Designing an antibody against a Verticillium cupin

The target is a cupin type-1 domain-containing protein from Verticillium: MEPAPTPPPSADAQHYPKHFPNMLKSYRPSDHDAFRRVLWTGLHSQLTTITVPEGGNMVEDIQSADQTITITTGSALAQVGSRNSPRQQALRAGDMLTVPAGAPCELVNTGPMPLGVLLVTSW

The starting binder is an antibody Fv: VH: QVQLVQSGAEVKKPGSSVKVSCKASGGSFRNSAVHWVRQAPGQGLEWMGGIYVIYGTPDYNQRFKGRVTITADESTSTAYMELSSLRSEDTAVYYCARGGGFGGPSYGPEYWGQGTLVTVSS VL: DIVMTQTPLSLSVTPGQPASISCRSSQSLTVNDDASLLHWYLQKPGQSPQLLIYFASRRLSGVPDRFSGSGSGTDFTLKISRVEAEDVGVYYCMQRFGLLLTFGQGTKLEIK

This is the structural model for those sequences.
Amino acid sequence: MEPAPTPPPSADAQHYPKHFPNMLKSYRPSDHDAFRRVLWTGLHSQLTTITVPEGGNMVEDIQSADQTITITTGSALAQVGSRNSPRQQALRAGDMLTVPAGAPCELVNTGPMPLGVLLVTSW
Amino acid sequence: QVQLVQSGAEVKKPGSSVKVSCKASGGSFRNSAVHWVRQAPGQGLEWMGGIYVIYGTPDYNQRFKGRVTITADESTSTAYMELSSLRSEDTAVYYCARGGGFGGPSYGPEYWGQGTLVTVSS
Amino acid sequence: DIVMTQTPLSLSVTPGQPASISCRSSQSLTVNDDASLLHWYLQKPGQSPQLLIYFASRRLSGVPDRFSGSGSGTDFTLKISRVEAEDVGVYYCMQRFGLLLTFGQGTKLEIK
């Protein structure tokens, strides 16, 4: 275990490693309604876990930051871009999708079970 | 259970505007999308536009050329649709419908209001 | 833009007989052969539309099992195995991309 460094600059948050075990199996029955939880916020990135119920979706507004989407459980259909340039991508557990800043993205839960998502936002 | 209750019927003159309200109860209004769909007498369903409540981001059917404004008020769980520069062909039943949005039904609206008749006549 | 075309536009059926309604989209609604984003609604006389089938074949809870949906790509079918009087109304196929909803023209089902 490494000792804590001297106090960081004013941009607080956690300057130490944070371990998130078992994230690929992070579905919980009590959380099967749609939810979003920030797990960790660093100086240049944020890790968020998202659960999308059966028949549900996840919509991200247009962002000024890049997003990396990892499917932890279930199946999804990503709808990326606008009606003028639509793209669709099927995703399964273990798949990742990068969404560049300024691109709209929706994940549609096409499976019979809740969809688990890990989202990294980077700026 | 989700319920959508719309404002009452309206009679309007050409050139005026109408604003229809849609009050939601049950479920998470914040995490839904509200759609507006109209139906002229004897005709099919026509999507007018919708809004993601959590983001306040509307999208519109371009056929209305900016005559439609859709908003949502989280504090009252109410969505609104305003149609301006009314014409006789805007006579229709206007429905609000709830679906889509964060965690909401991805297939489309499952819950519909009772409809609001708007009659445009001189 | 996606165009949704239903056939027939009107259908008269003797009670107890089957009915079949087709929907064709101008673009594929199926990605990677598994997910079909085509939905079916019924609007009974004097009522708001109600969802019957989502993702081409999934019946909404409470919808009778005499309703079934099938199809992929650009061609989809709604079938009623034995038509009942309460099935009268207009059937719409629909697809969604983001907030955009696109409906077919509707198929009016009548009892003869």

Binder residues are marked HC (heavy chain) or LC (light chain), and unmarked residues belong to the target. Numbering runs sequentially along each chain, not by an antibody scheme. All structures and binding effects here are inferred by computation, not observed.

The site combines strands and loops. HC F102 lies against a largely hydrophobic patch that includes F35, I50 and M58, while the neighboring CDR-H3 backbone hydrogen-bonds to G55 and N57. CDR-H2 rests on V59, beside the acidic E60 and D61. The light chain covers L77, Q79 and T110, with salt bridges from LC R58 to E54 and from LC R96 to E106. This design is our current lead.

What happens with HC G104->H / LC F97->I, in CDR-H3 and CDR-L3?

Result: Predicted binding is about the same, and the current lead stays. HC H104 only brushes G55 and G56, and the backbone hydrogen bonds from HC 103 and 104 to N57 disappear. LC I97 keeps the phenylalanine's contact with P86 but loses Q79. New CDR-H2 contacts with I62, C105 and E106 may compensate.

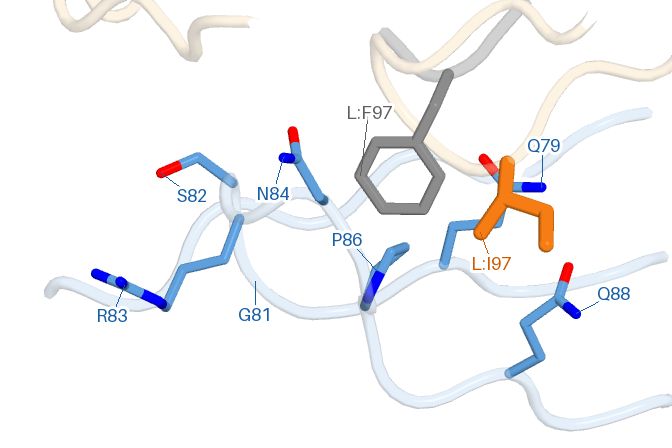
LC F97->I near target Q79, P86 and Q88, with the old side chain gray, the new one orange and target residues blue. In every panel, a dashed line is a polar contact in that particular model; the description keeps to bonds found in a majority of the models.

What should we expect from LC V31->Y / LC R96->L?

Result: The variant is inferior by the score and is dropped. In CDR-L1, the tyrosine keeps valine's contact with L77 and also reaches Q88. In CDR-L3, leucine gives up the salt bridge to E106 and finds no lasting partner. Losing that charge pair plausibly outweighs the added packing, although the edits are not tested separately.

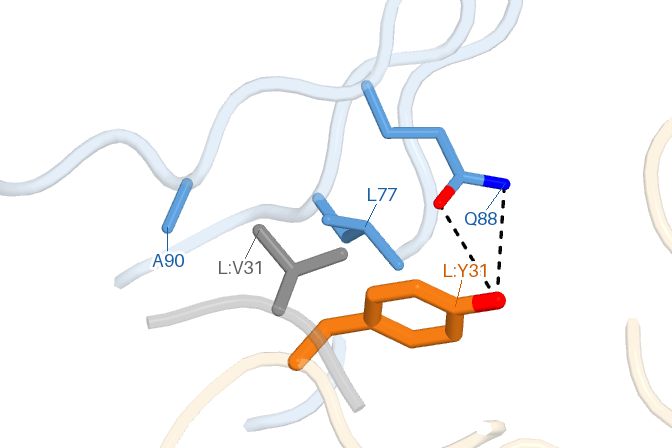
LC V31->Y beside target L77, Q88 and A90.

How does the site respond to HC Y55->K / HC G103->M?

Result: The pair is computed to be roughly neutral and is not kept. Lysine exchanges the tyrosine's packing and hydrogen bond at V59 for a salt bridge with D61. Methionine reaches A34 and I50 but lacks the glycine's backbone bond to N57. Each edit trades one interaction for another, which may explain the draw.

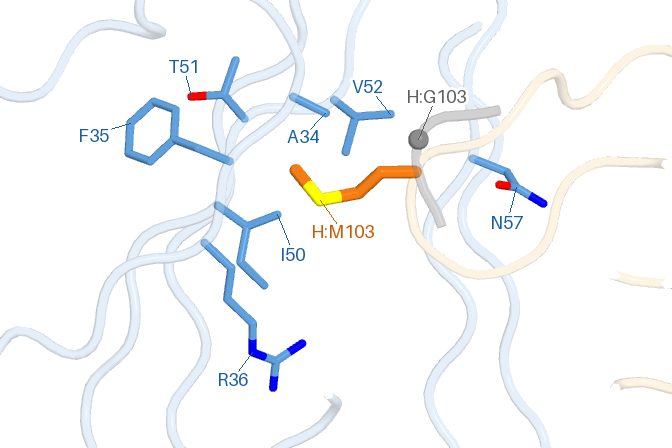
HC G103->M among target A34, I50 and N57.

What if two hydrophobic side chains turn polar, as in LC L37->K / LC F97->N?

Result: The variant is level by the score, so the current lead stands. LC L37 in CDR-L1 only grazes the target, while LC F97 lies against Q79 and P86. Both replacements hydrogen-bond to Q88, a gain perhaps cancelled by losing the ring's packing and the salt bridge from HC D59 to R83.

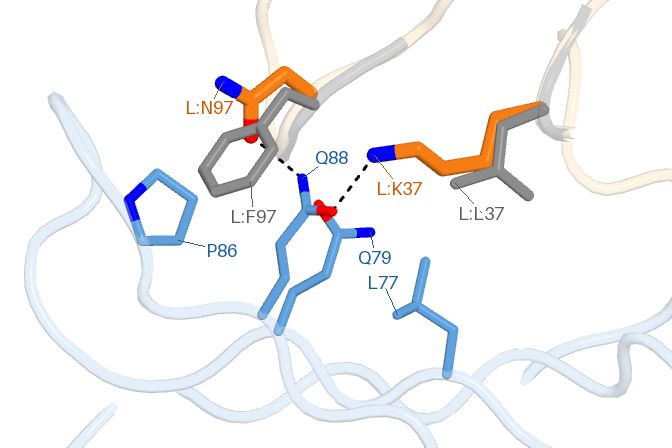
LC L37->K / LC F97->N with target L77, Q79, P86 and Q88.

What follows from HC Y107->R / LC R58->D, in CDR-H3 and CDR-L2?

Result: These edits are predicted to weaken binding greatly and are discarded. In the current lead, HC Y107 touches G55, and LC R58 pairs with E54 while hydrogen-bonding to the T110 backbone. The variant cannot be placed reliably on the target, so its contacts are unknown. Repulsion between aspartate and E54 is a reasonable suspicion, but either edit could contribute.

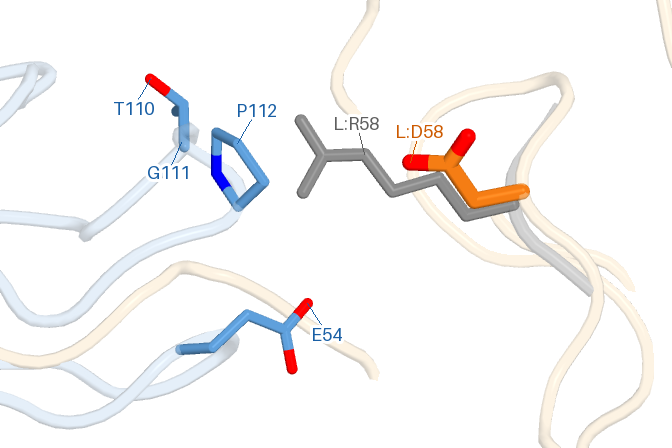
LC R58->D laid onto the earlier design's pose, near target E54, T110 and G111.

How about HC N31->R / HC P105->A, in CDR-H1 and CDR-H3?

Result: The variant is superior by the score and becomes the current lead. HC N31 has no stable contact, whereas the longer arginine lies against V59, hydrogen-bonds to its backbone and forms a salt bridge with E60. That acidic stretch seems to suit it despite the nearby positive R36. HC 105 stays marginal as either residue. CDR-H2 also gains contacts as backbone bonds to N57 are lost, so the credit is uncertain.

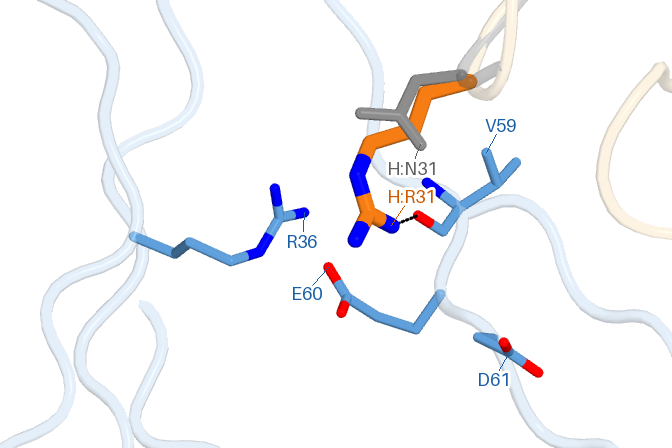
HC N31->R with target R36, V59, E60 and D61.

What do HC P109->L / LC G98->F do?

Result: They are computed to be favorable, and both are carried forward. In CDR-L3, LC G98 offers only a backbone hydrogen bond to Q79. Phenylalanine spreads across L77, A78, Q79, E106 and V108, covering strand surface that glycine cannot reach. This packing is the likelier cause, since HC 109 in CDR-H3 makes no lasting contact before or after, though it could affect loop shape.

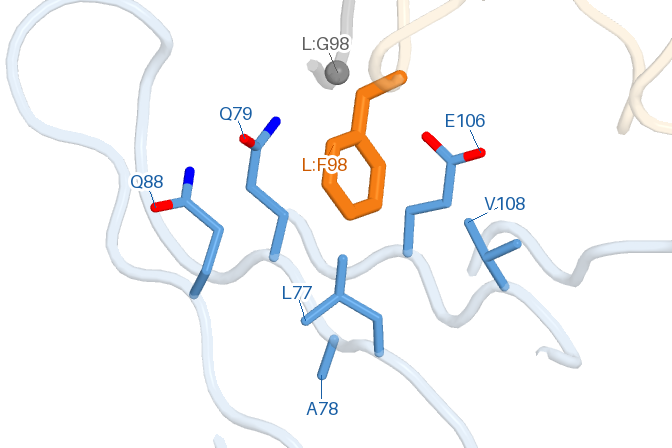
LC G98->F with target L77, A78, Q79, E106 and V108.

What happens when HC R31->N / LC F98->G restores two starting residues?

Result: Binding is predicted to weaken, and the current lead stays. Asparagine merely brushes V59, giving up the arginine's salt bridges, which by now involve both E60 and D61. Glycine regains its bond to Q79 but loses the ring's packing. At least one of the removed side chains appears to matter.

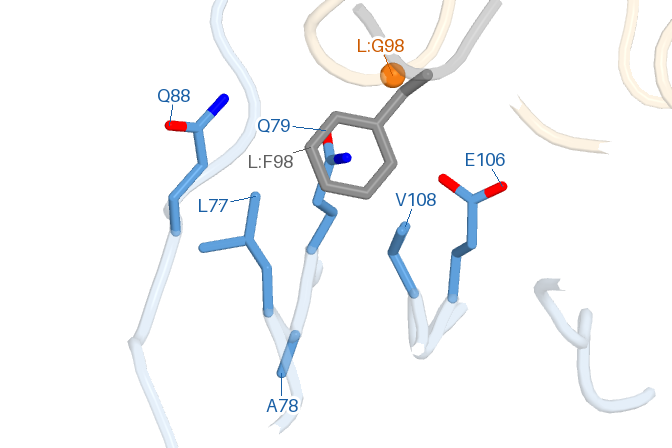
LC F98->G with target L77, Q79, E106 and V108.

What if two charges are reversed, with HC R31->D / LC R58->D?

Result: The variant is far inferior by the score and is rejected. No dependable model of its complex emerges. The arginines face acidic partners, E60 and D61 for HC R31 and E54 for LC R58, so aspartates would presumably replace attraction with repulsion.

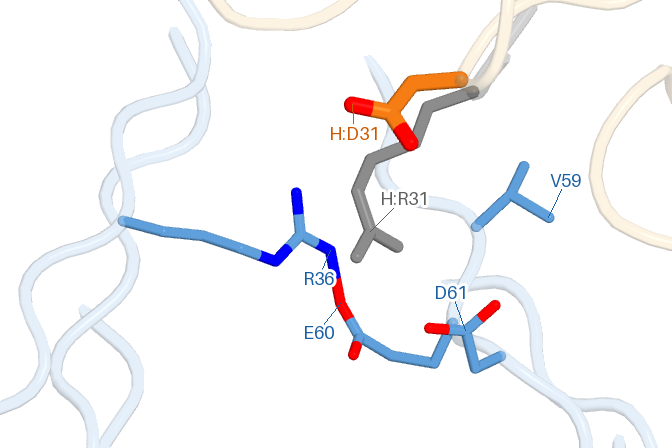
HC R31->D laid onto the earlier design's pose, near target R36, E60 and D61.

And what of HC Y55->W / LC R58->D?

Result: The pair is computed to be strongly unfavorable and is not kept. Tryptophan retains much of the tyrosine's role, lying against V59, I62 and P104 and bonding to the E60 backbone, though no longer to that of C105. LC D58 loses the arginine's salt bridge and its bonds to the T110 and G111 backbone, and it sets a negative charge near E54. The framework residue LC Y54 also loses hold of E54. Every variant with LC R58->D falls sharply, making it the likely cause, although it is never tested alone.

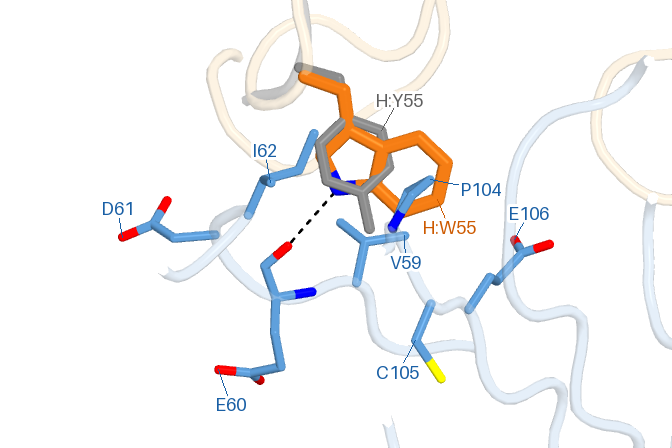
HC Y55->W among target V59, E60, I62, P104 and C105.

How does HC Y107->F / LC F98->R fare?

Result: It is predicted to weaken binding, so we keep the current lead. HC F107 still touches V108 but loses the tyrosine's contacts with G55 and N57. LC R98 finds no stable contact where the ring covered L77 and its neighbors. As with glycine, the lost packing may be responsible, suggesting that size alone does not satisfy this surface.

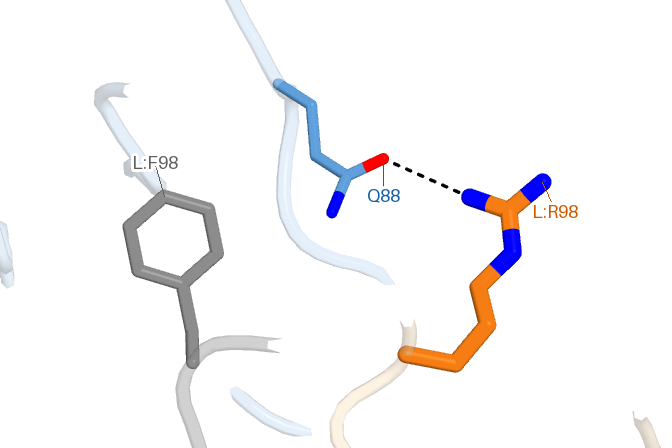
LC F98->R near target Q88.

What comes of HC R31->N / HC A33->T, both in CDR-H1?

Result: Predicted binding hardly changes, and neither edit is adopted. The salt bridges to E60 and D61 go, but so does the close approach to R36. This time asparagine settles against M58 and hydrogen-bonds to the V59 backbone. Threonine grazes V59 and E106, where alanine has no lasting contact. Arginine thus seems replaceable here, which points to LC F98 as the larger loss in the earlier double reversion.

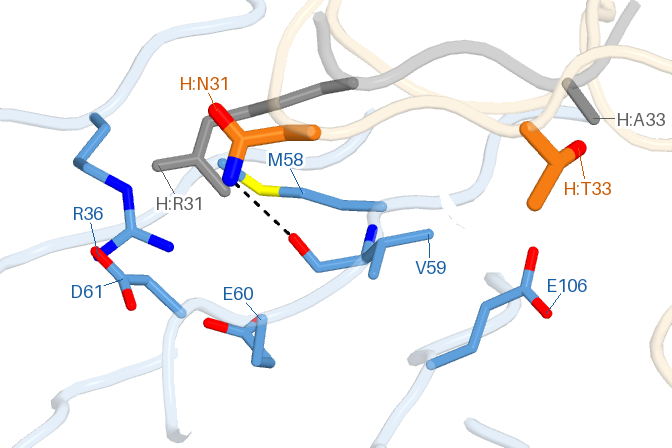
HC R31->N / HC A33->T with target M58, V59, E60, D61 and E106.

What would you predict for HC V34->I / HC A105->P?

Result: The pair is predicted to strengthen binding and becomes the current lead. HC 34 in CDR-H1 makes no stable contact as either residue, and the restored proline, like alanine, only skims G55. Direct contacts do not explain the gain. Elsewhere, HC F102 adds V52 and P53, and HC G101 pairs its backbone with that of N57, so a change in loop shape is possible.

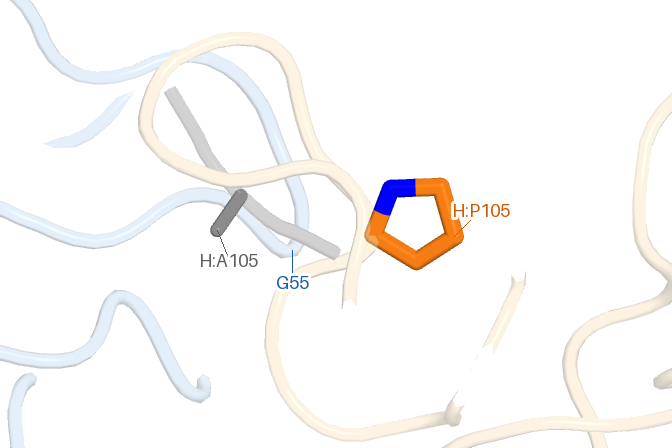
HC A105->P beside target G55.

What is the effect of HC Y107->F / LC N32->D?

Result: The variant is about equal by the score, and the current lead stays. Phenylalanine keeps V108 and adds Q79, so the tyrosine hydroxyl looks dispensable, and LC F98->R looks the likelier cause of the earlier decline. In CDR-L1, aspartate touches A90 in place of the asparagine's contact with S75 and its bonds to the A76 and L91 backbone, with no evident net cost for the pair.

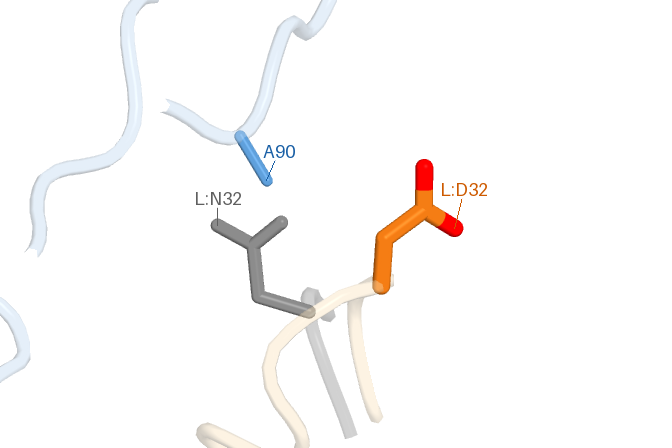
LC N32->D beside target A90.

The best design overall carries HC N31->R / HC V34->I / HC P109->L / LC G98->F, with HC P105 back as it began. It is far superior to the start by the score, and its interface is modelled with confidence.

Its sequence is: VH: QVQLVQSGAEVKKPGSSVKVSCKASGGSFRRSAIHWVRQAPGQGLEWMGGIYVIYGTPDYNQRFKGRVTITADESTSTAYMELSSLRSEDTAVYYCARGGGFGGPSYGLEYWGQGTLVTVSS VL: DIVMTQTPLSLSVTPGQPASISCRSSQSLTVNDDASLLHWYLQKPGQSPQLLIYFASRRLSGVPDRFSGSGSGTDFTLKISRVEAEDVGVYYCMQRFFLLLTFGQGTKLEIK

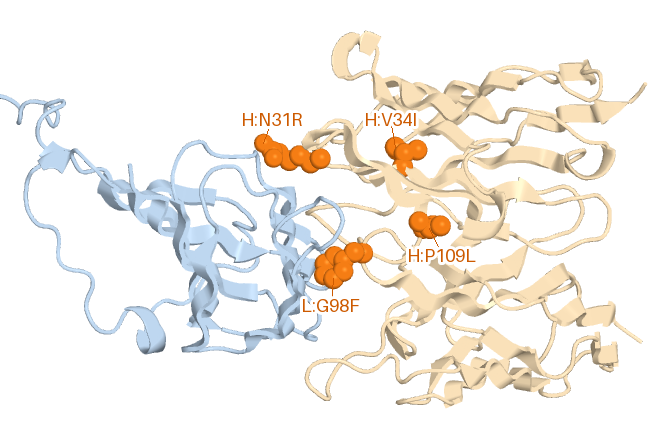
The whole final complex, with the target pale blue, the binder pale orange and side chains that differ from the start as orange spheres.

So what does this target want? The predictions favor a positive side chain at LC 58, where arginine pairs with E54 and bonds to the T110 and G111 backbone, and a hydrophobic ring at LC 98, covering L77, A78 and Q79. They also favor designs that keep LC R96. At HC 31, they favor a residue that hydrogen-bonds to the V59 backbone: arginine adds a salt bridge, though asparagine does about as well alongside HC T33. The modelled interface also rests on HC Y55 around V59 and I62, an aromatic HC 107 against V108, and the unedited HC F102 and HC S106 at the hydrophobic patch and G55.

The predictions tolerate variety at LC 97. They disfavor variants with glycine or arginine in place of LC F98 and, above all, those that set aspartate against the target's acids, most consistently at LC 58 and possibly at HC 31.